Student: The target is ribose-5-phosphate isomerase A from Neisseria meningitidis serogroup A / serotype 4A.

Its sequence is: MTTQDELKRIAAEKAVEFVPENEYIGIGTGSTINFFIEALGKSGKKIKGAVSTSKKSSELLAQYDIPVVSLNEVSGLAVYIDGADEVNHALQMIKGGGGAHLNEKIVASASEKFVCIADESKYVSRLGKFPLPVEVVESARSLVSRKLLAMGGQPELRIGYTTFYGNQIVDVHGLNIDQPLTMEDEINKITGVLENGIFARDAADVLILGTEEGAKVIYPCQG

The starting minibinder, 63 residues long, is: IRYRLQGNEDQIDDPNSPYAKLLRAYEARFGPDDDDDDDDDAYGGGKYKTLTEEQYREILPLL

A model of the two together, with the target as the first chain:
């Protein structure tokens, strides 16, 4: 009778082992990350500081006396710890359900290693059941939506929401993401798109799944 | 095109946020919806509502 929150905690607790001492790290956002921050704070492991992707994560880090620094203040990050909305066998992901994928991809690209933590329900054979978030410049939202429709997607504009960077999100249902890297590039070429939620270029290096049998550490498939 | 009413963590609890204003307009027009999709991992752990273009157009005057 393992709950989803228990599975998230299992993955989060294992991830502390992947955090090097005396380094700067990147910290994602979400309920799984909240468990990770708690586990890191209680571990006694000393890090130089963290670059956070959200106000909530920054506040939690501060509660455990972990310094929060700007990405502009560091030369790089040893590891990035974050969750995903979907993750496949190549450790490519969909992220951005909470609307933070541009900020998350910036931090991931500054990190030497990306460790994805998730409960096992996020591990899928094919990306795309979760609608793909696309951050767009406000004045381009209709143009981008029409182009996404032409690609076979079903766009939804996220109303009442503004991203950290002051932009809008179009969530796209029903895209055929058989080639995630190609789709990531094609969507990012649309004028007015700032970033989409496919993490194929910035895929994870390690996946930690919370399962009923404990944490399972997965590396990219060896082709 | 469809519309998704979804706020971030900072907006959900602020009664004066754009999210809160839109939610009140939605509920004034269509009533409260107990069937919200509130799976905390599907869309970043938040509540949201999906509107057709007609439904969105109907709530705009209520803002």
């Amino acid at each position: 009778m393992t709950t989803q929150d228990e599975l998230k905690r299992i993955a989060a607790e294992k991830a502390v082992e992947f955090v090097p001492e005396n380094e700067y790290i990147g910290i994602g956002t979400g309920s799984t990350i909240n468990f990770f921050i708690e586990a890191l704070g209680k571990s006694g492991k000393k890090i130089k500081g963290a670059v956070s992707t959200s106000k909530k994560s920054s506040e939690l880090l501060a509660q455990y006396d972990i310094p929060v620094v700007s990405l502009n203040e560091v030369s790089g990050l040893a590891v990035y710890i974050d969750g995903a909305d979907e993750v496949n066998h190549a450790l490519q992901m969909i992220k951005g359900g909470g609307g933070a994928h541009l900020n998350e991809k910036i931090v991931a690209s500054a990190s030497e290693k990306f460790v994805c933590i998730a409960d096992e329900s996020k591990y899928v054979s094919r990306l795309g059941k979760f609608p793909l978030p696309v951050e767009v410049v406000e004045s381009a939202r209709s143009l981008v939506s029409r182009k996404l429709l032409a690609m076979g997607g079903q766009p939804e504009l996220r109303i009442g929401y503004t991203t950290f960077y002051g932009n809008q999100i179009v969530d796209v249902h029903g895209l055929n993401i058989d080639q995630p890297l190609t789709m990531e590039d094609e969507i990012n070429k649309i004028t007015g798109v700032l970033e989409n939620g496919i993490f194929a270029r910035d895929a994870a290096d390690v996946l930690i799944l919370g399962t009923e049998e404990g944490a399972k550490v997965i590396y990219p498939c060896q082709g | 095109i469809r519309y998704r009413l979804q706020g971030n963590e900072d907006q959900i609890d602020d009664p004066n946020s754009p999210y809160a204003k839109l939610l009140r307009a939605y509920e004034a027009r269509f009533g409260p919806d107990d069937d919200d999709d509130d799976d905390d991992d599907a869309y970043g752990g938040g509540k949201y509502k999906t509107l057709t273009e007609e439904q969105y157009r109907e709530i705009l005057p209520l803002l």

All structures and binding outcomes here are computed predictions rather than measurements.

What does D40E, in a binder loop, do?

Tutor: The mutant is about as good a predicted binder as the start. D40 has no lasting contact with the target, while the longer glutamate reaches a helix there, hydrogen bonding to Q4 and forming a salt bridge with K8. However, binder I1 loses contact with target P155, and binder Y43 with target F130, which may offset the gain. The start remains our baseline, the design to beat.

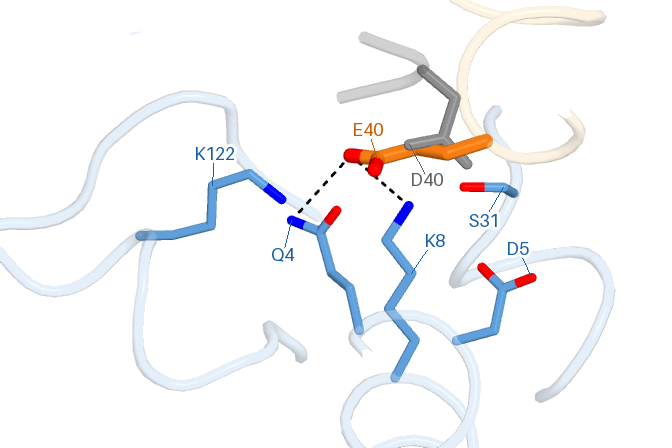
D40E is shown with the old side chain in gray, the new one in orange, and target Q4, D5, K8, S31 and K122 in blue. Here and below, any dashes link polar atoms that lie close in one sampled model; a bond that most other predictions lack is treated as absent in the text.

Student: What about Y3F, in the binder's first strand?

Tutor: Predicted binding is essentially unchanged. The pose shifts, but phenylalanine lies against target L157 and I159 as tyrosine does. This suggests that these hydrophobic side chains have little use for the tyrosine hydroxyl.

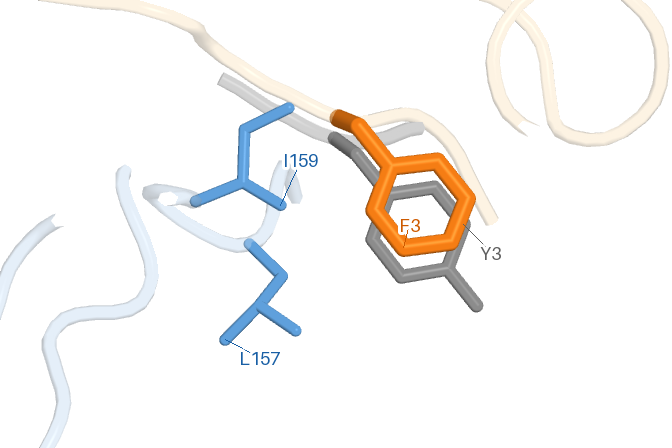
Y3F is shown with target L157 and I159.

Student: And the loop change N8W?

Tutor: It makes neither a better nor a poorer predicted binder. N8 touches target Y161, and the broad tryptophan ring reaches R158 as well. Meanwhile the pose moves and binder R4 leaves R158, so one contact may simply replace another.

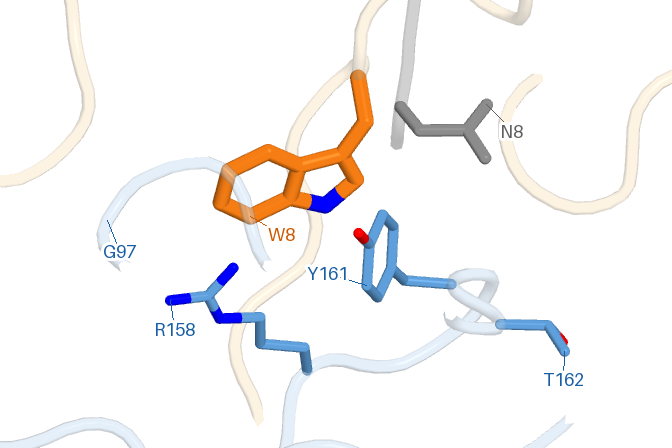
N8W appears with target G97, R158, Y161 and T162.

Student: How does P32V, also in a loop, fare?

Tutor: It comes out level with the baseline. Neither proline nor valine holds a contact with the target. Elsewhere, binder D41 gains a hydrogen bond to target T32 and binder I1 leaves target P155, with no net benefit.

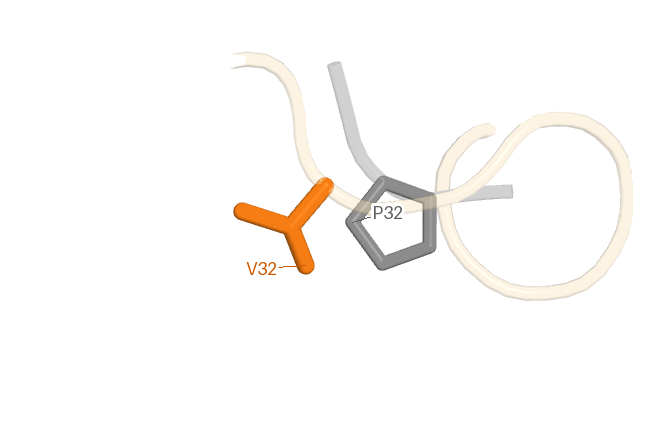
P32V is shown with no target residue near enough to draw.

Student: Suppose we combine Y3E in the strand, Y43N in a loop and Y56M in the second helix.

Tutor: That mutant is a poorer predicted binder. In the baseline, Y3 and Y56 both rest against target I159, Y3 also meets target L157, and Y43 meets target F130. The mutant cannot be placed reliably, so its contacts are unknown. Removing aromatic surface and putting a charge beside a hydrophobic patch could both hurt, but no single change can be blamed.

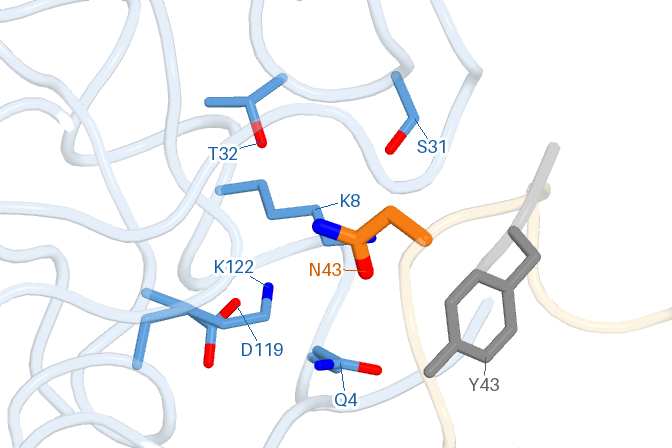
Y43N is shown with target Q4, K8, S31, T32, D119 and K122, with the old binder overlaid on the new pose.

Student: What happens with Q6E, in the loop just past the strand?

Tutor: The result is a comparable predicted binder. Q6 hydrogen bonds to the backbone of target G97 and leans on R158. Glutamate forms a salt bridge with that arginine, and its backbone pairs with target I159 and Y161. But binder R4 loses its salt bridge to target E156, and binder Q11 its hydrogen bond to target G160, so the gains and losses may cancel.

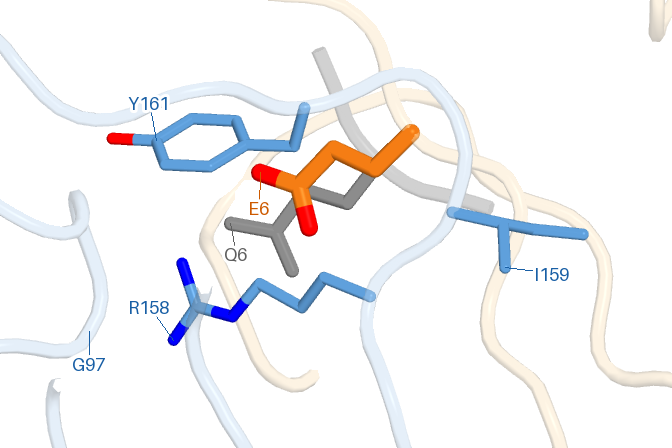
Q6E is drawn with target G97, R158, I159 and Y161.

Student: What about R4H in the strand, together with L22T in the first helix and A42I in a loop?

Tutor: Together they leave predicted binding about where it is. R4 forms salt bridges with target E156 and D171. In a shifted pose, histidine hydrogen bonds to those same acids and keeps the backbone pairing with target L157 and I159. T22 preserves leucine's contact with target I159 and adds G160. A42 only grazes target D85 and F130, and isoleucine finds no consistent partner.

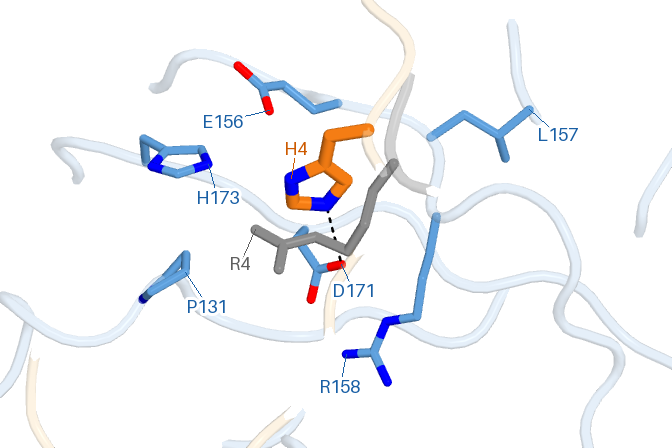
R4H is shown with target P131, E156, L157, R158, D171 and H173.

Student: And R4H alone?

Tutor: Alone, it gives a far poorer predicted binder. Arginine's salt bridges to target E156 and D171 are given up, and no dependable pose emerges. Histidine is shorter and mostly neutral, so it may anchor the strand less securely. Yet it is tolerated alongside L22T and A42I, and the contacts do not explain that difference.

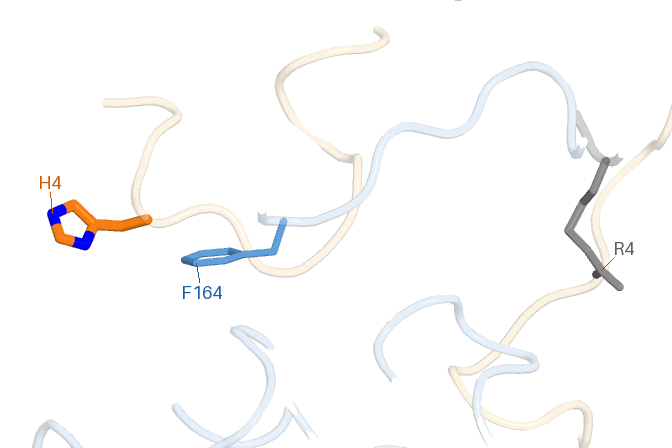
R4H is shown with target F164, with the old binder overlaid on the new pose.

Student: What does Y19A do in the first helix?

Tutor: It makes a slightly poorer predicted binder. Tyrosine only brushes target G160, while alanine settles against it. Binder Q11 moves its hydrogen bond from target G160 to T162, and contacts with target P155 and F130 disappear. The large ring may help hold the binder's own shape, which would make the cost indirect.

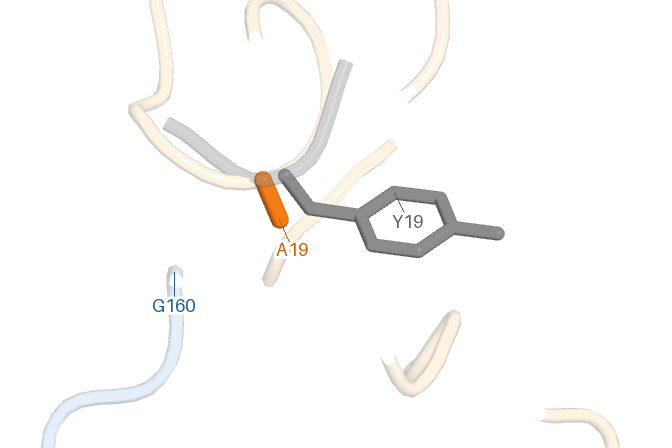
Y19A appears beside target G160.

Student: How about R4N in the strand, Q6Y just after it and Y56L in the second helix?

Tutor: This mutant is a much poorer predicted binder. In the baseline, R4 pairs with target E156 and D171, Q6 bonds to target G97, and Y56 lies against target I159. The new placement is too uncertain to read. A short, neutral asparagine may serve those acids badly, but its effect cannot be separated from the other changes.

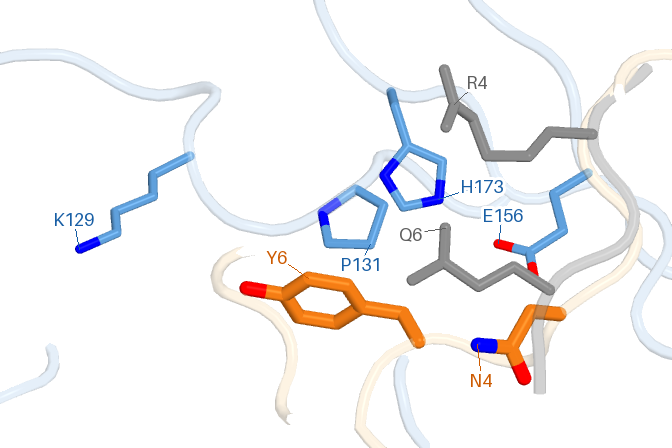
R4N and Q6Y are shown with target K129, P131, E156 and H173, with the old binder overlaid on the new pose.

Student: What comes of D41T, at the end of the binder's run of aspartates?

Tutor: There is no appreciable difference in predicted binding. D41 forms a salt bridge with target K8. Threonine instead hydrogen bonds to that lysine through its own backbone and also bonds to target K122, so neutral polar contacts seem able to stand in for the charge.

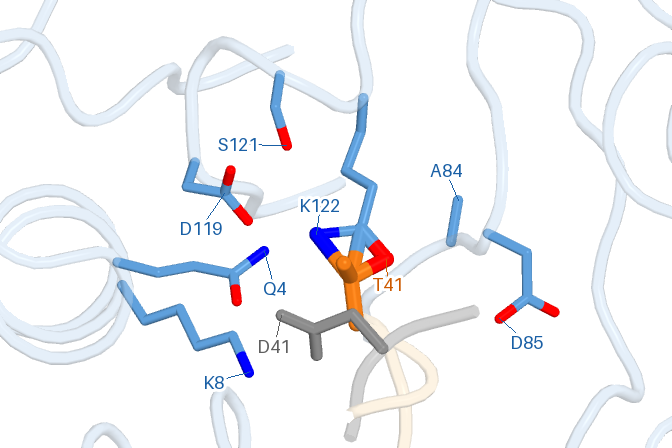
D41T is drawn with target residues including K8, D85, D119 and K122.

Student: And A42F, next along that loop?

Tutor: It ties with the baseline. Alanine scarcely reaches target D85 and F130, whereas phenylalanine sits against F130. Aromatic rings often pair well, but a contact from a presumably flexible loop may be worth little.

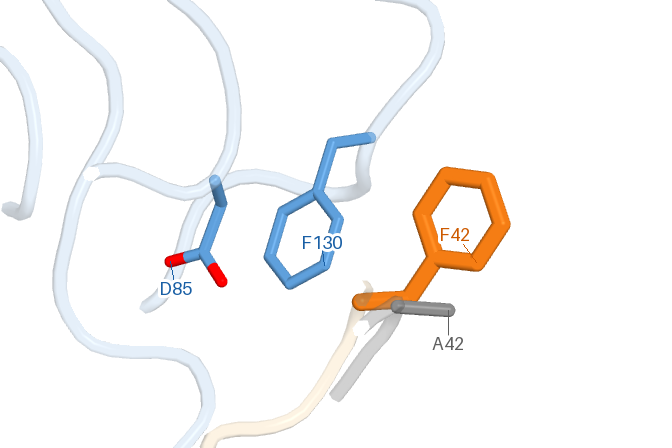
A42F is shown with target D85 and F130.

Student: What about I1M, at the binder's N terminus?

Tutor: This is a better predicted binder, and it becomes the baseline. Both isoleucine and methionine lie against target P155, so the contacts do not reveal why. Methionine is longer and unbranched, and it may fit the proline's nonpolar ring more comfortably.

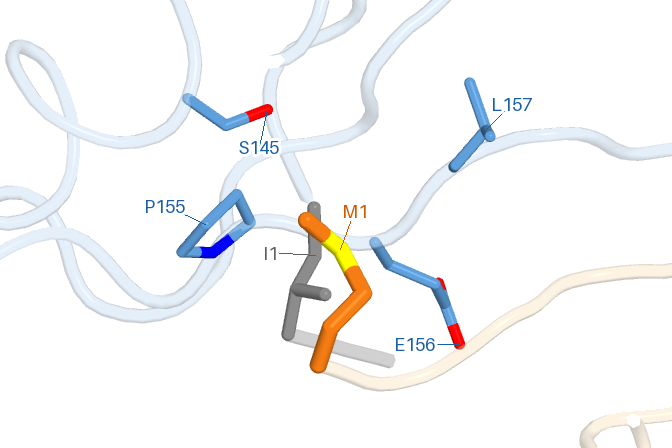
I1M appears with target S145, P155, E156 and L157.

Student: With M1 carried forward, what does the loop change D41G do?

Tutor: Predicted binding holds about steady, so D41 stays. In this baseline it forms salt bridges with target K8 and K122 but also sits near the negative D119. Glycine only skims target D85, K122 and F130, and the pose shifts. Losing attraction and repulsion together may roughly balance out.

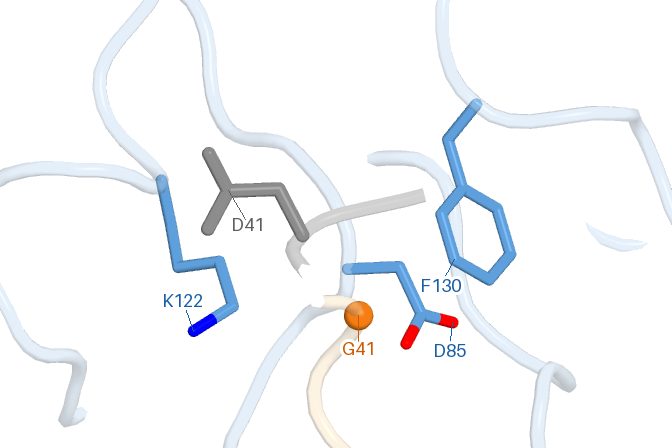
D41G is shown with target D85, K122 and F130, with the old binder overlaid on the new pose.

Student: Suppose D40E in the loop comes with R57Q and P61A in the second helix.

Tutor: The combination is a slightly better predicted binder, and all three changes join the baseline. D40 has a salt bridge with target K8, whereas E40 keeps no regular contact. Positions 57 and 61 have no settled target partner before or after, so the contacts leave the gain unexplained. Alanine generally suits a helix better than proline, but no mutant isolates that change.

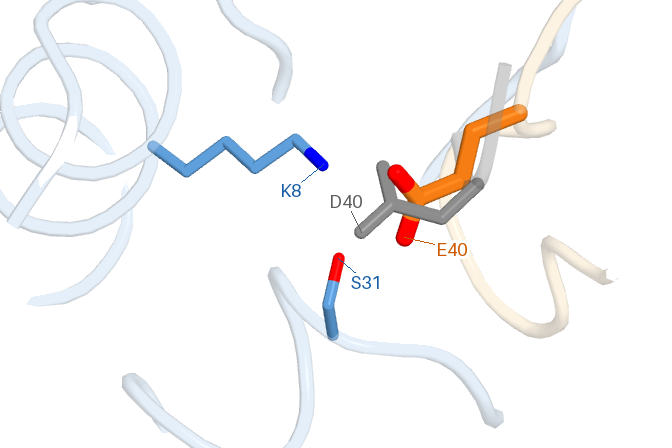
D40E is drawn with target K8 and S31.

Student: How does A28Q, in the first helix, compare?

Tutor: It is an equivalent predicted binder, and the baseline stands. Neither side chain engages the target consistently. The pose shifts and binder Y19 gains a backbone hydrogen bond with target G160, but binder E40 approaches the similarly charged target D85.

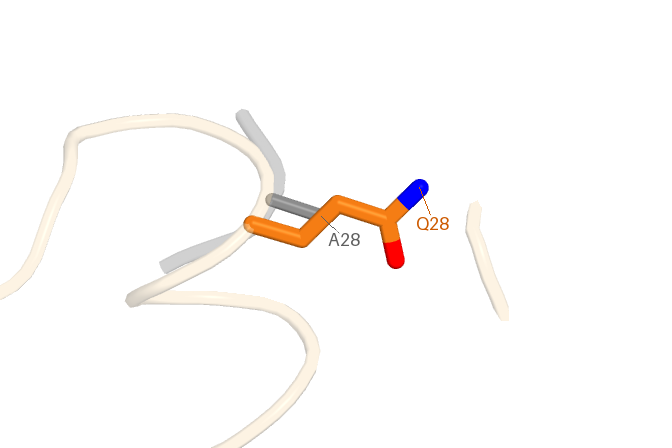
A28Q is shown with no target residue close enough to include.

Student: What does the loop change P32V do on this baseline?

Tutor: Again, predicted binding hardly moves, and proline stays. Neither residue has a stable target contact. Binder E9 picks up target K55, while binder E40 comes against target D5, where like charges may offset any benefit.

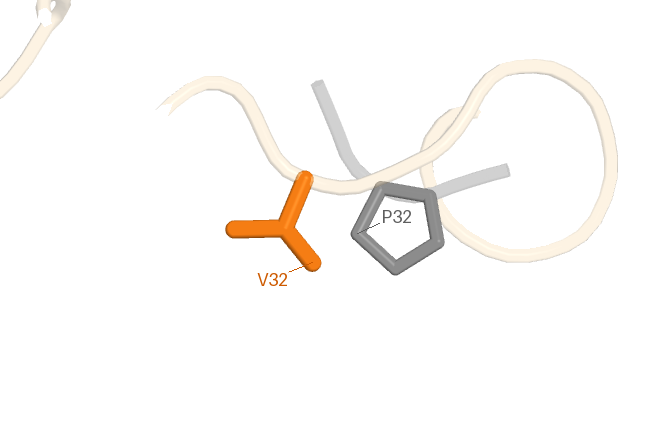
P32V appears with no target residue within drawing range.

Student: And D37W, within the acidic loop?

Tutor: That gives a better predicted binder, and the change is kept. Neither aspartate nor tryptophan makes a lasting target contact, so the effect looks indirect. Binder D39 gains a salt bridge with target K8, though it also nears target D119, and binder E9 meets target K55. Replacing one of many crowded negative charges with a bulky ring may alter how the loop settles.

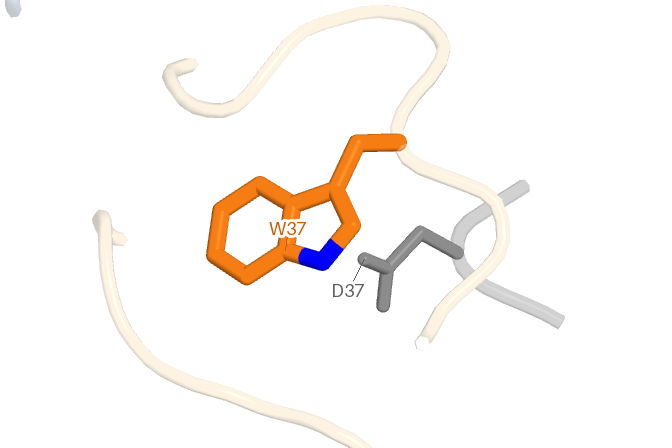
D37W is shown with the old binder overlaid on the new pose and no target residue near enough to draw.

Student: Which design is best overall?

Tutor: The one carrying I1M, D37W, D40E, R57Q and P61A. It is a far better predicted binder than the start, with moderate confidence in its modelled interface.

Its sequence is: MRYRLQGNEDQIDDPNSPYAKLLRAYEARFGPDDDDWDDEDAYGGGKYKTLTEEQYQEILALL

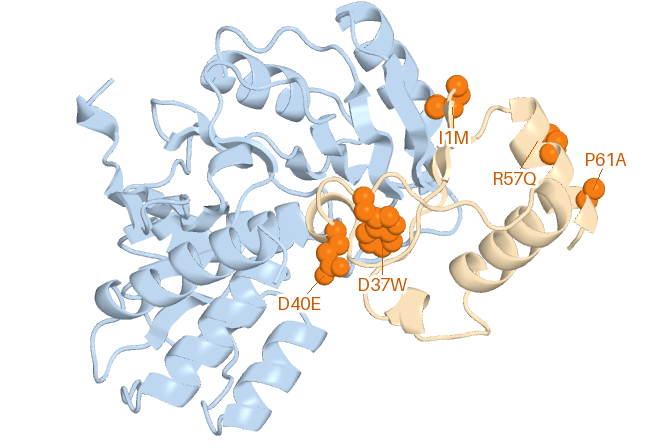
The whole final complex is shown with the target in pale blue, the binder in pale orange and side chains that differ from the start as orange spheres.

Student: So what does this target want from a binder?

Tutor: The predictions favor a strand paired with the target's P155 to I159 stretch. Binder R2 and R4 supply the backbone hydrogen bonds, and their long, positive side chains meet target E156, with R4 also reaching D171. At position 1, methionine is preferred to isoleucine against target P155. Position 3 takes either tyrosine or phenylalanine over target L157 and I159, and binder L5, L22 and Y56 complete the hydrophobic cover around I159.

The loops are more forgiving. Binder Q6, N8 and Q11 meet the target's G160 to T162 loop, while A42 and Y43 rest on target F130. Acidic binder residues face target lysines, D10 at K55 and D39 and D41 around K8, although position 41 also tolerates threonine or glycine. Tryptophan is favored over aspartate at position 37 even without a direct contact.

The predictions argue against shortening R4 and removing its charge, which is tolerated in only one combination. They also disfavor replacing Y3, Y43 and Y56 together with nonaromatic residues and, mildly, trimming Y19 to alanine. An added ring contact or salt bridge, as with N8W, A42F or Q6E, does not by itself make a better predicted binder.